# Shaping a minibinder against a YaeB-family methyltransferase

The target is a methyltransferase of the YaeB/AF_0241 family, and the sequence used here may be just one domain of it. The binding site is built largely from loops, flanked by short stretches of helix and strand, and mixes aromatic side chains with charged ones.

The target sequence: MITYKVNSIGTIYNNEKGAFIQLEAAYIPALRALDGFSHINVLWWFSDFDNTDFRSVLETEQPYKNAPEKMGIFATRSPVRPNPIALSVVEIINIDYMNGMIQIAYIDANDKTPILDIKPYTPSLDRVENPNVPDWCSHWPHSLEESASFAWENEFNF

The starting binder, a 64-residue miniprotein: SEVLKKFRNLLGTMASHRGIKAGEVIRRMYDKFPPEIQEFLDSLPNLEGLSARQILKKFMERFR

Folding the sequences together gives this model.
């Protein structure tokens, strides 16, 4: 089995002062020209799910009320998956270029979580105008903003 | 056990959704869970304030 090396480029700090991405000093130059983008894609590591048992999971049983009885893990965004990589679109509040710190509006990551990569969000690369989804999730919100107020607790199955 | 695996999967699924108040959701679903899950949940201080990832971490610690 071929493995690839990925370096953590920084750390998420998420506490009562806010949410921040602190880059390692070596990667601070990579922030050049990021100003002006309101949003970025952040790839980060689900550290708490990085073990053999969780990374061997390939299927899950009907996690949503109207979903198929069994779903492959790639049809979900669960952190319990072969490579526990998270992908989040986050809003930039401020960039401190001197110290390599990005203040962001929100990220659902634990304090001190490592990040793997940052990419600018652009509509031309990241937005599909009219995507199709299975009928069982066709009523889900159509944007990140609308998702924040949606009653997700009604979608889960147990 | 199968029920423990099913609960872990529920928590994992909840953890994939942004902004979910998982502790509150789990509290509202409490009566659907079998006794061993209910006992686990009863052992958690301040369940309503916990995220899905926090609950899952504590679950893994208990049942590993």
């Amino acid at each position: 089995m071929i493995t690839y090396k990925v370096n953590s480029i920084g750390t998420i700090y998420n506490n009562e002062k806010g949410a921040f991405i602190q880059l390692e000093a070596a990667y601070i130059p990579a922030l050049r020209a990021l100003d002006g983008f309101s949003h970025i894609n952040v790839l980060w590591w689900f550290s708490d799910f990085d073990n053999t048992d969780f990374r061997s999971v390939l299927e899950t049983e009907q996690p949503y009320k109207n979903a198929p009885e069994k779903m492959g893990i790639f049809a979900t965004r669960s952190p319990v998956r072969p490579n526990p990589i998270a992908l989040s679109v986050v809003e930039i509040i401020n960039i401190d270029y001197m110290n390599g710190m990005i203040q962001i509006a929100y990220i659902d990551a634990n304090d001190k979580t490592p990040i793997l990569d940052i990419k600018p969000y652009t509509p031309s690369l990241d937005r599909v105008e009219n995507p199709n989804v299975p009928d069982w999730c066709s009523h889900w919100p159509h944007s990140l903003e609308e998702s924040a107020s949606f009653a997700w607790e009604n979608e889960f199955n147990f | 056990s199968e029920v423990l695996k099913k609960f872990r999967n529920l928590l994992g699924t909840m953890a994939s959704h942004r902004g979910i108040k998982a502790g509150e959701v789990i509290r509202r679903m409490y009566d659907k869970f079998p006794p061993e899950i209910q006992e686990f949940l009863d052992s958690l201080p301040n369940l309503e304030g916990l995220s899905a990832r926090q609950i899952l971490k504590k679950f893994m610690e208990r049942f590993r």

Every structure and binding outcome here is computed, not measured. Each mutant is compared with the parent sequence, meaning the best design so far, and mutations are always in the binder.

## The second helix and the outer contacts

We begin with lysine in place of Arg28 and methionine in place of Phe33. Predicted binding is about the same, so the parent stays. Lysine preserves the salt bridge to the target's Glu153, and methionine covers the target's Phe158 as the ring did. Both keep the essential chemistry, one positive and one hydrophobic.

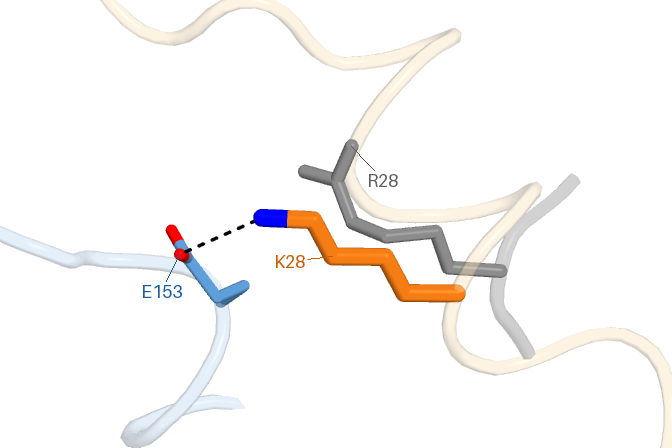
Lysine in place of Arg28 beside Glu153, with the old side chain gray, the new one orange and target residues blue. Each close-up shows one of several predicted models, with close polar atoms joined by dashes; some don't hold up in repeat predictions, and the text doesn't count them.

With histidine in place of Gly19 and isoleucine in place of Met60, the modelled interaction hardly moves, and neither is kept. Gly19 only brushes the target's Tyr106, whereas histidine rests against its Ala148. Isoleucine holds on to the target's Phe54 but lets go of Asp48. The small gain and loss may cancel, or both may be unimportant.

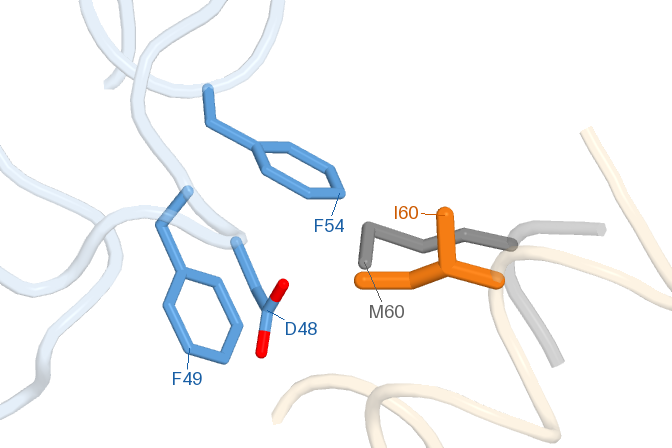
Isoleucine in place of Met60, with the target's Asp48, Phe49 and Phe54.

## The loop after the first helix, and the fourth helix

Asparagine in place of both Ser16 and Met60 leaves the prediction essentially level, and the parent stands. Like serine, Asn16 lies against the target's Arg77, and it adds a hydrogen bond to that residue's backbone. Polar Asn60 gives up the target's Phe54 and only grazes Asp48, hinting that methionine is dispensable there.

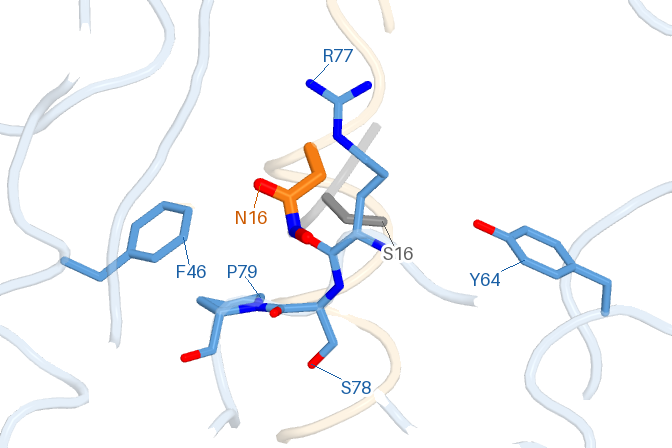
Asparagine in place of Ser16, near the target's Phe46, Tyr64, Arg77, Ser78 and Pro79.

Next come leucine in place of Met14 and aspartate in place of Arg18. Expected binding is little changed, so neither carries forward. Leucine inherits the contact with the target's Phe156. Short Asp18 trades arginine's reach to the target's Tyr106 and Leu144 for a hydrogen bond to Ser88. Position 18 apparently does not need a positive charge.

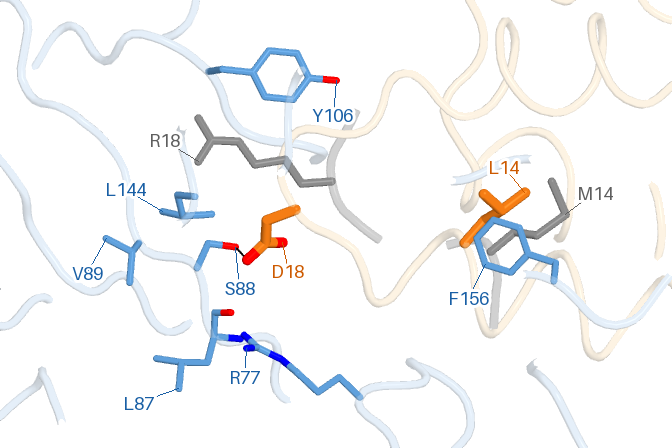
Aspartate in place of Arg18 and leucine in place of Met14, with target residues including Ser88, Tyr106, Leu144 and Phe156.

The mutant with tyrosine in place of Asn9 and arginine in place of Met60 is a poorer predicted binder and is dropped. In the parent, Asn9 hydrogen-bonds to the target's Thr60, and Met60 sits against its Asp48 and Phe54. The mutant has no reliable modelled position on the target, so contacts cannot say which larger side chain is responsible.

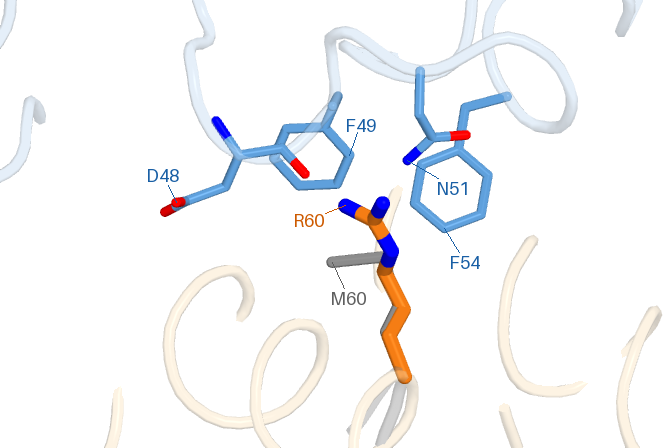
Arginine in place of Met60, laid onto the earlier design's pose, near the target's Asp48, Phe49, Asn51 and Phe54.

Putting arginine in place of Ser16 and asparagine in place of Arg18 is expected to hurt, and the parent stays. Again the binder's placement is uncertain. Serine lies against the target's Arg77, so a long, positive replacement could bring crowding and repulsion. The earlier tolerance of aspartate at 18 makes Arg16 the likelier cause, though nothing isolates it.

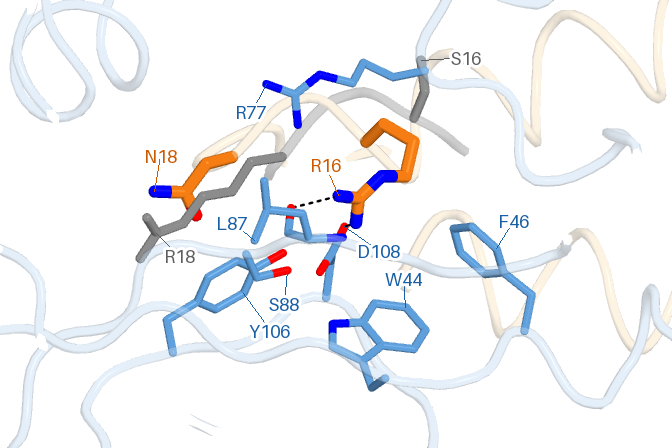
Arginine in place of Ser16 and asparagine in place of Arg18, with target residues including Arg77, Ser88, Tyr106 and Asp108.

With glycine in place of Arg18 and methionine in place of Arg53, the modelled interaction gets much stronger, and this becomes the parent sequence. Gly18 leaves the target's Tyr106 and scarcely reaches Leu144. Met53 gives up arginine's salt bridge to the target's Asp108, but nestles against Trp44, Phe46, Asp108 and Ala109, while its backbone hydrogen-bonds to Asp108 and Asn110.

A flexible hydrophobic chain plausibly suits those aromatic rings better than a charge does, and glycine may let the loop settle, but the credit cannot be divided. The binder's Val25 and Met29 also gain contacts with the target's Trp152 and Glu153, respectively.

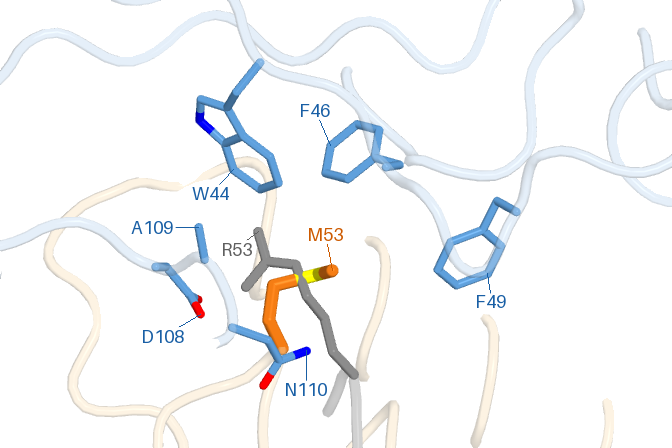
Methionine in place of Arg53, among the target's Trp44, Phe46, Phe49, Asp108, Ala109 and Asn110.

## Around the target's Asp108 and Pro79

Isoleucine in place of Lys21, together with glutamate in place of Ala52, gives a better predicted binder, and both carry forward. Lysine had no lasting target contact, and isoleucine just reaches the target's Tyr106. Ala52 made a backbone hydrogen bond to the target's Asp108, while glutamate presses against that residue despite their shared negative charge.

Nearby, the binder's Ser51 shifts its hydrogen bond to the Asp108 backbone, and Met53 exchanges the target's Trp44 for Phe49. This resettling may outweigh the repulsion, but the contacts do not clearly explain the gain.

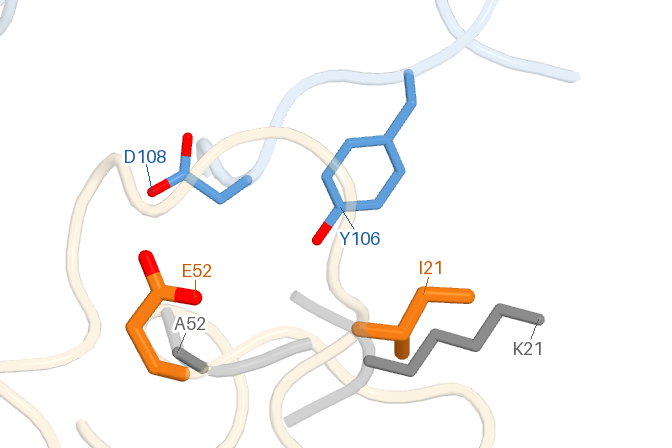
Glutamate in place of Ala52 and isoleucine in place of Lys21, with the target's Tyr106 and Asp108.

Now take valine in place of Gly12 and glutamate in place of Lys32. The mutant is expected to be a stronger binder and becomes the parent. Glycine merely skimmed the target's Ser78 and Pro79, but valine fits against Phe49, Pro79 and Val80, apparently filling a hydrophobic gap. Glu32 makes only light contacts, yet it removes a positive charge beside the target's Lys65. Either change could contribute.

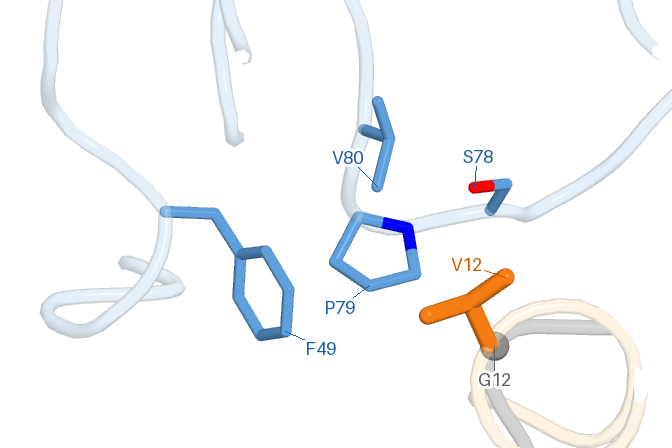
Valine in place of Gly12, with the target's Phe49, Ser78, Pro79 and Val80.

Isoleucine in place of Ser51 and leucine in place of Lys57 make a far poorer predicted binder, which is set aside. Ile51 touches the target's Tyr106, Asp108 and Ala109, but has no hydroxyl to bond with the Asp108 backbone. Leu57 leans on the target's Asp48, which lysine hardly reached. Meanwhile the binder's Val12 loses the target's Phe49 and Pro79, so the added bulk may disturb the fit elsewhere.

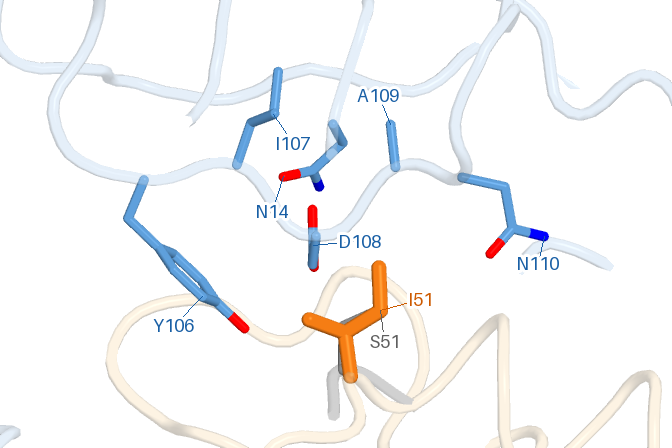
Isoleucine in place of Ser51, with target residues including Tyr106, Asp108, Ala109 and Asn110.

## The target's tail and the neighbors of Asp108

With histidine in place of both Met29 and Gln54, the modelled interaction gets much weaker, and the parent remains. Met29 lay against the target's Glu153, whereas histidine hydrogen-bonds to it and meets Phe158. Position 54 loses its faint contacts with the target's Asn14 and Asn110. The binder also shifts, taking its Lys6 and Phe7 side chains off Phe158 and Val12 off the target's Phe49. The new hydrogen bonds do not seem to compensate.

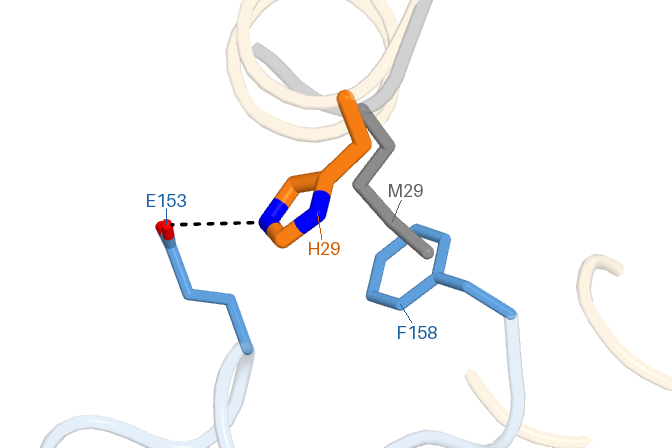
Histidine in place of Met29 near the target's Glu153 and Phe158, with the old binder laid onto the new pose.

Histidine in place of Phe33 and aspartate in place of Glu52 are expected to hurt badly, and neither is kept. No dependable bound arrangement emerges. Histidine is more polar than phenylalanine or the tolerated methionine, so it may suit the target's Phe158 poorly. Shorter aspartate may have less freedom to hold its charge away from the target's Asp108.

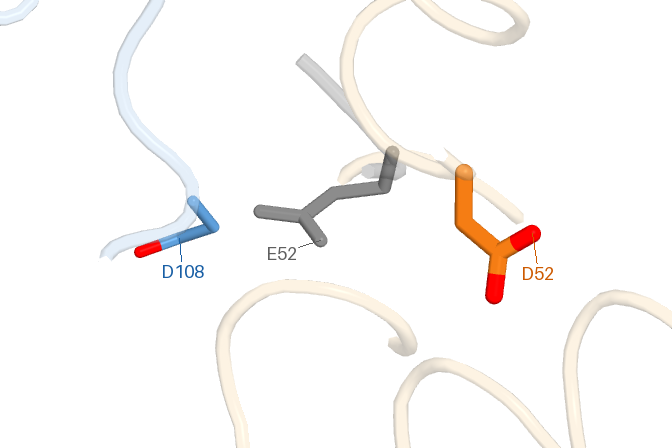
Aspartate in place of Glu52, laid onto the earlier design's pose, beside the target's Asp108.

A mutant carrying isoleucine in place of Ser16 and threonine in place of Met53 is expected to be a much weaker binder and is discarded. Its position on the target is also uncertain. The parent's Ser16 lies against the target's Arg77 and bonds through its backbone to Asp108, a setting that may not suit a bulky nonpolar group. Threonine is probably too short to reach the target's Phe46 and Phe49 as methionine does.

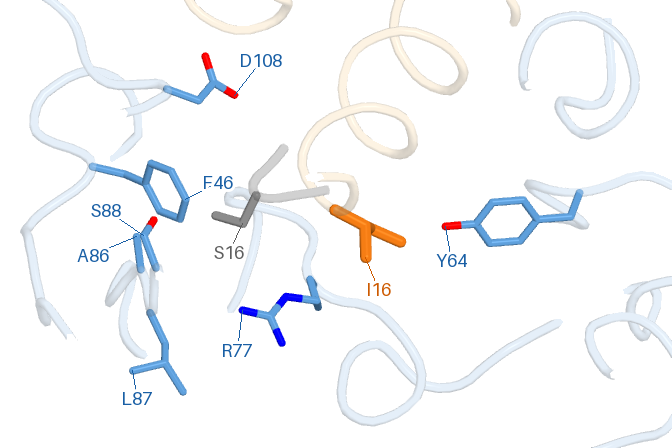
Isoleucine in place of Ser16, with target residues including Phe46, Tyr64, Arg77 and Asp108.

## The loop beside the target's Tyr64 and Arg77

Phenylalanine in place of Met14 with threonine in place of Gly18 sharply weakens the modelled interaction, so the parent is retained. Phe14 still meets the target's Phe156. Glycine grazed the target's Leu144 and Ser147, and threonine adds only glancing contacts with Ser88 and Val89. These contacts do not explain the drop, though a rigid ring or a branched loop residue could introduce strain.

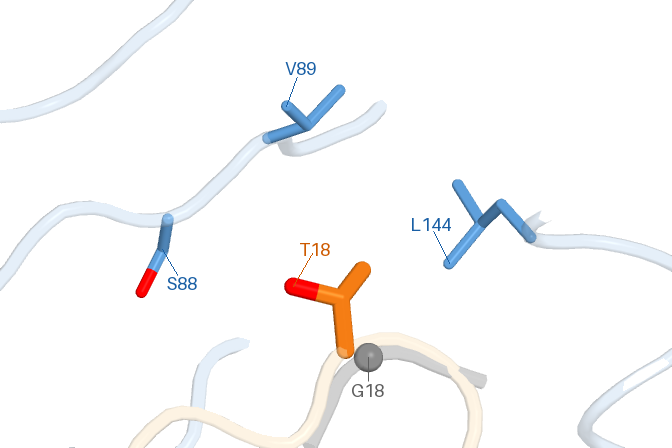
Threonine in place of Gly18, near the target's Ser88, Val89 and Leu144.

Valine in place of His17 and serine in place of Pro34 yield a much poorer predicted binder, and both are dropped. Valine keeps histidine's neighbors, the target's Tyr64, Trp152 and Phe156, but cannot hydrogen-bond to Tyr64. Serine loses proline's contact with the target's Phe158, and the binder's Phe7 comes off that ring too. Either the missing bond or the exposed ring could account for the result.

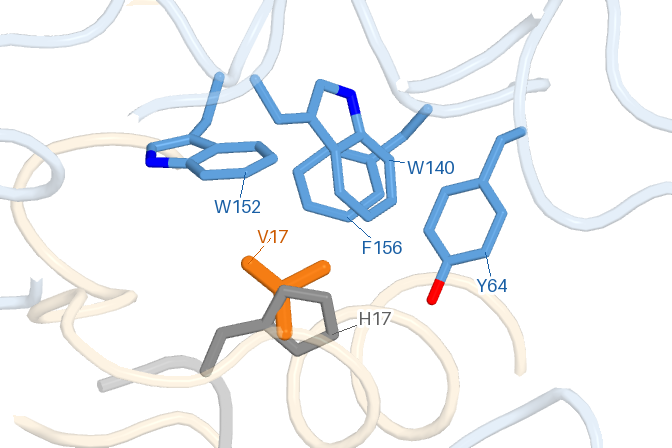
Valine in place of His17, among the target's Tyr64, Trp140, Trp152 and Phe156.

For threonine in place of Ser16 and isoleucine in place of Val25, predicted binding holds roughly steady, and the parent stays. Threonine keeps the backbone bond to the target's Asp108, hydrogen-bonds to Arg77 and reaches Trp44 and Phe46. Isoleucine matches valine's contacts with the target's Trp152, Glu153 and Phe156. Both sites seem to accept an extra carbon when the chemistry is preserved.

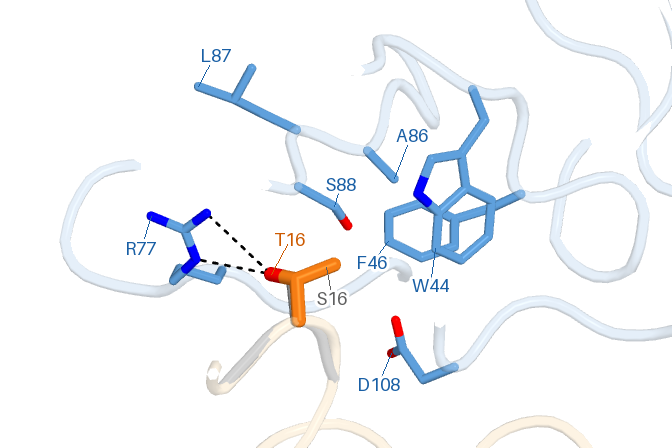
Threonine in place of Ser16, with target residues including Trp44, Phe46, Arg77 and Asp108.

## The target's Phe49 and Tyr106

Isoleucine in place of Val12, paired with proline in place of Ile21, is expected to hurt a great deal, and the pair is dropped. Ile12 keeps the target's Pro79 and Val80 but loses Phe49, as does the binder's Met53. Pro21 meets the target's Ala148, leaving Tyr106, where isoleucine had settled. Position 12 may have room for only a valine, or proline may distort the loop.

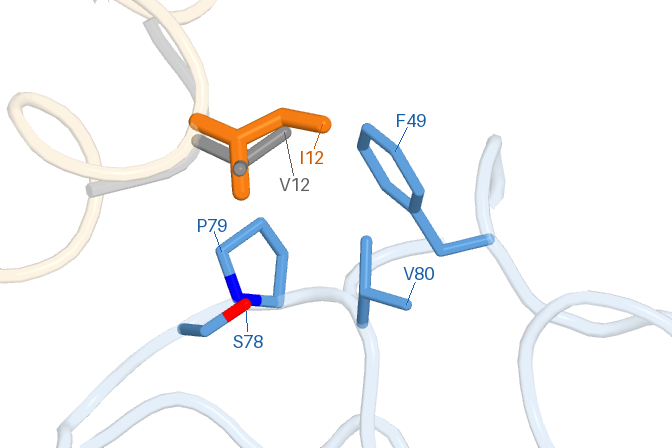
Isoleucine in place of Val12, with the target's Phe49, Ser78, Pro79 and Val80.

With leucine in place of Glu32 and glutamine in place of Glu52, the mutant is expected to be a far weaker binder and is not kept. Leucine only brushes the target's Phe158, losing glutamate's light contacts with Lys65 and Glu153. Glutamine removes the like-charge pairing with the target's Asp108 and hydrogen-bonds to Tyr106, which looks favorable. The binder's Ala15 and Ser16 do slip off the target's Phe46 and Arg77, respectively, but the contacts leave the size of the drop unexplained.

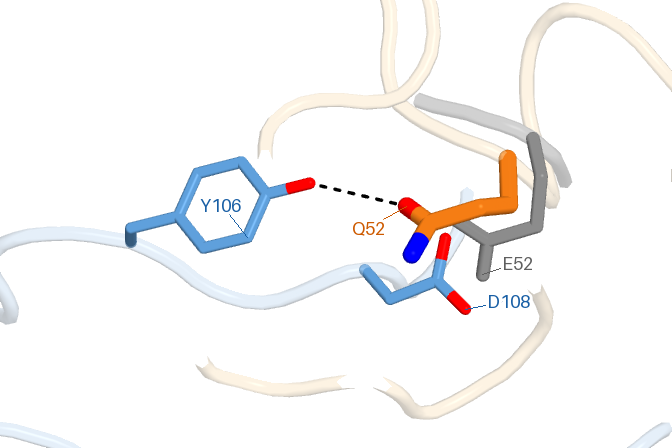
Glutamine in place of Glu52, with the target's Tyr106 and Asp108.

## The whole interface

The best design carries Val12, Gly18, Ile21, Glu32, Glu52 and Met53. It is a far better predicted binder than the start, with a confidently modelled interface.

Its sequence: SEVLKKFRNLLVTMASHGGIIAGEVIRRMYDEFPPEIQEFLDSLPNLEGLSEMQILKKFMERFR

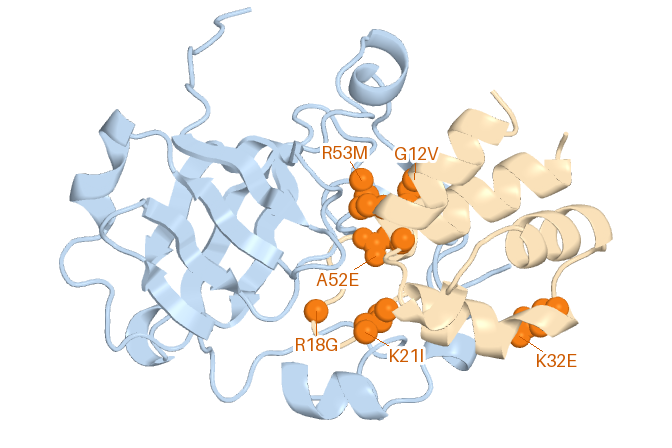
The final complex, with the target pale blue, the binder pale orange and side chains that differ from the start as orange spheres.

The predictions favor hydrophobic cover for two aromatic regions of the target. Around its Phe46, Phe49 and Pro79, that means a compact valine at binder position 12 and a long, flexible methionine at 53. Along its Trp152, Phe156 and Phe158, the binder supplies Phe7, Leu10, Ile20 and Pro34, along with methionine or leucine at 14, valine or isoleucine at 25, and phenylalanine or methionine at 33.

The favored polar contacts are binder His17 to the target's Tyr64, binder Ser51 to the target's Asp108 backbone, and a positive residue at 28 facing the target's Glu153. The binder's loop does best with a small polar residue at 16, glycine at 18 and isoleucine at 21. Glutamate is favored at 32 and, less intuitively, at 52.

Since every mutation came with a partner, the cautions are inferences. The predictions argue against arginine or isoleucine at 16, a short side chain at 53, histidine at 29 or 33, and swapping the hydrogen-bonding side chains at 17 and 51 for hydrophobic ones.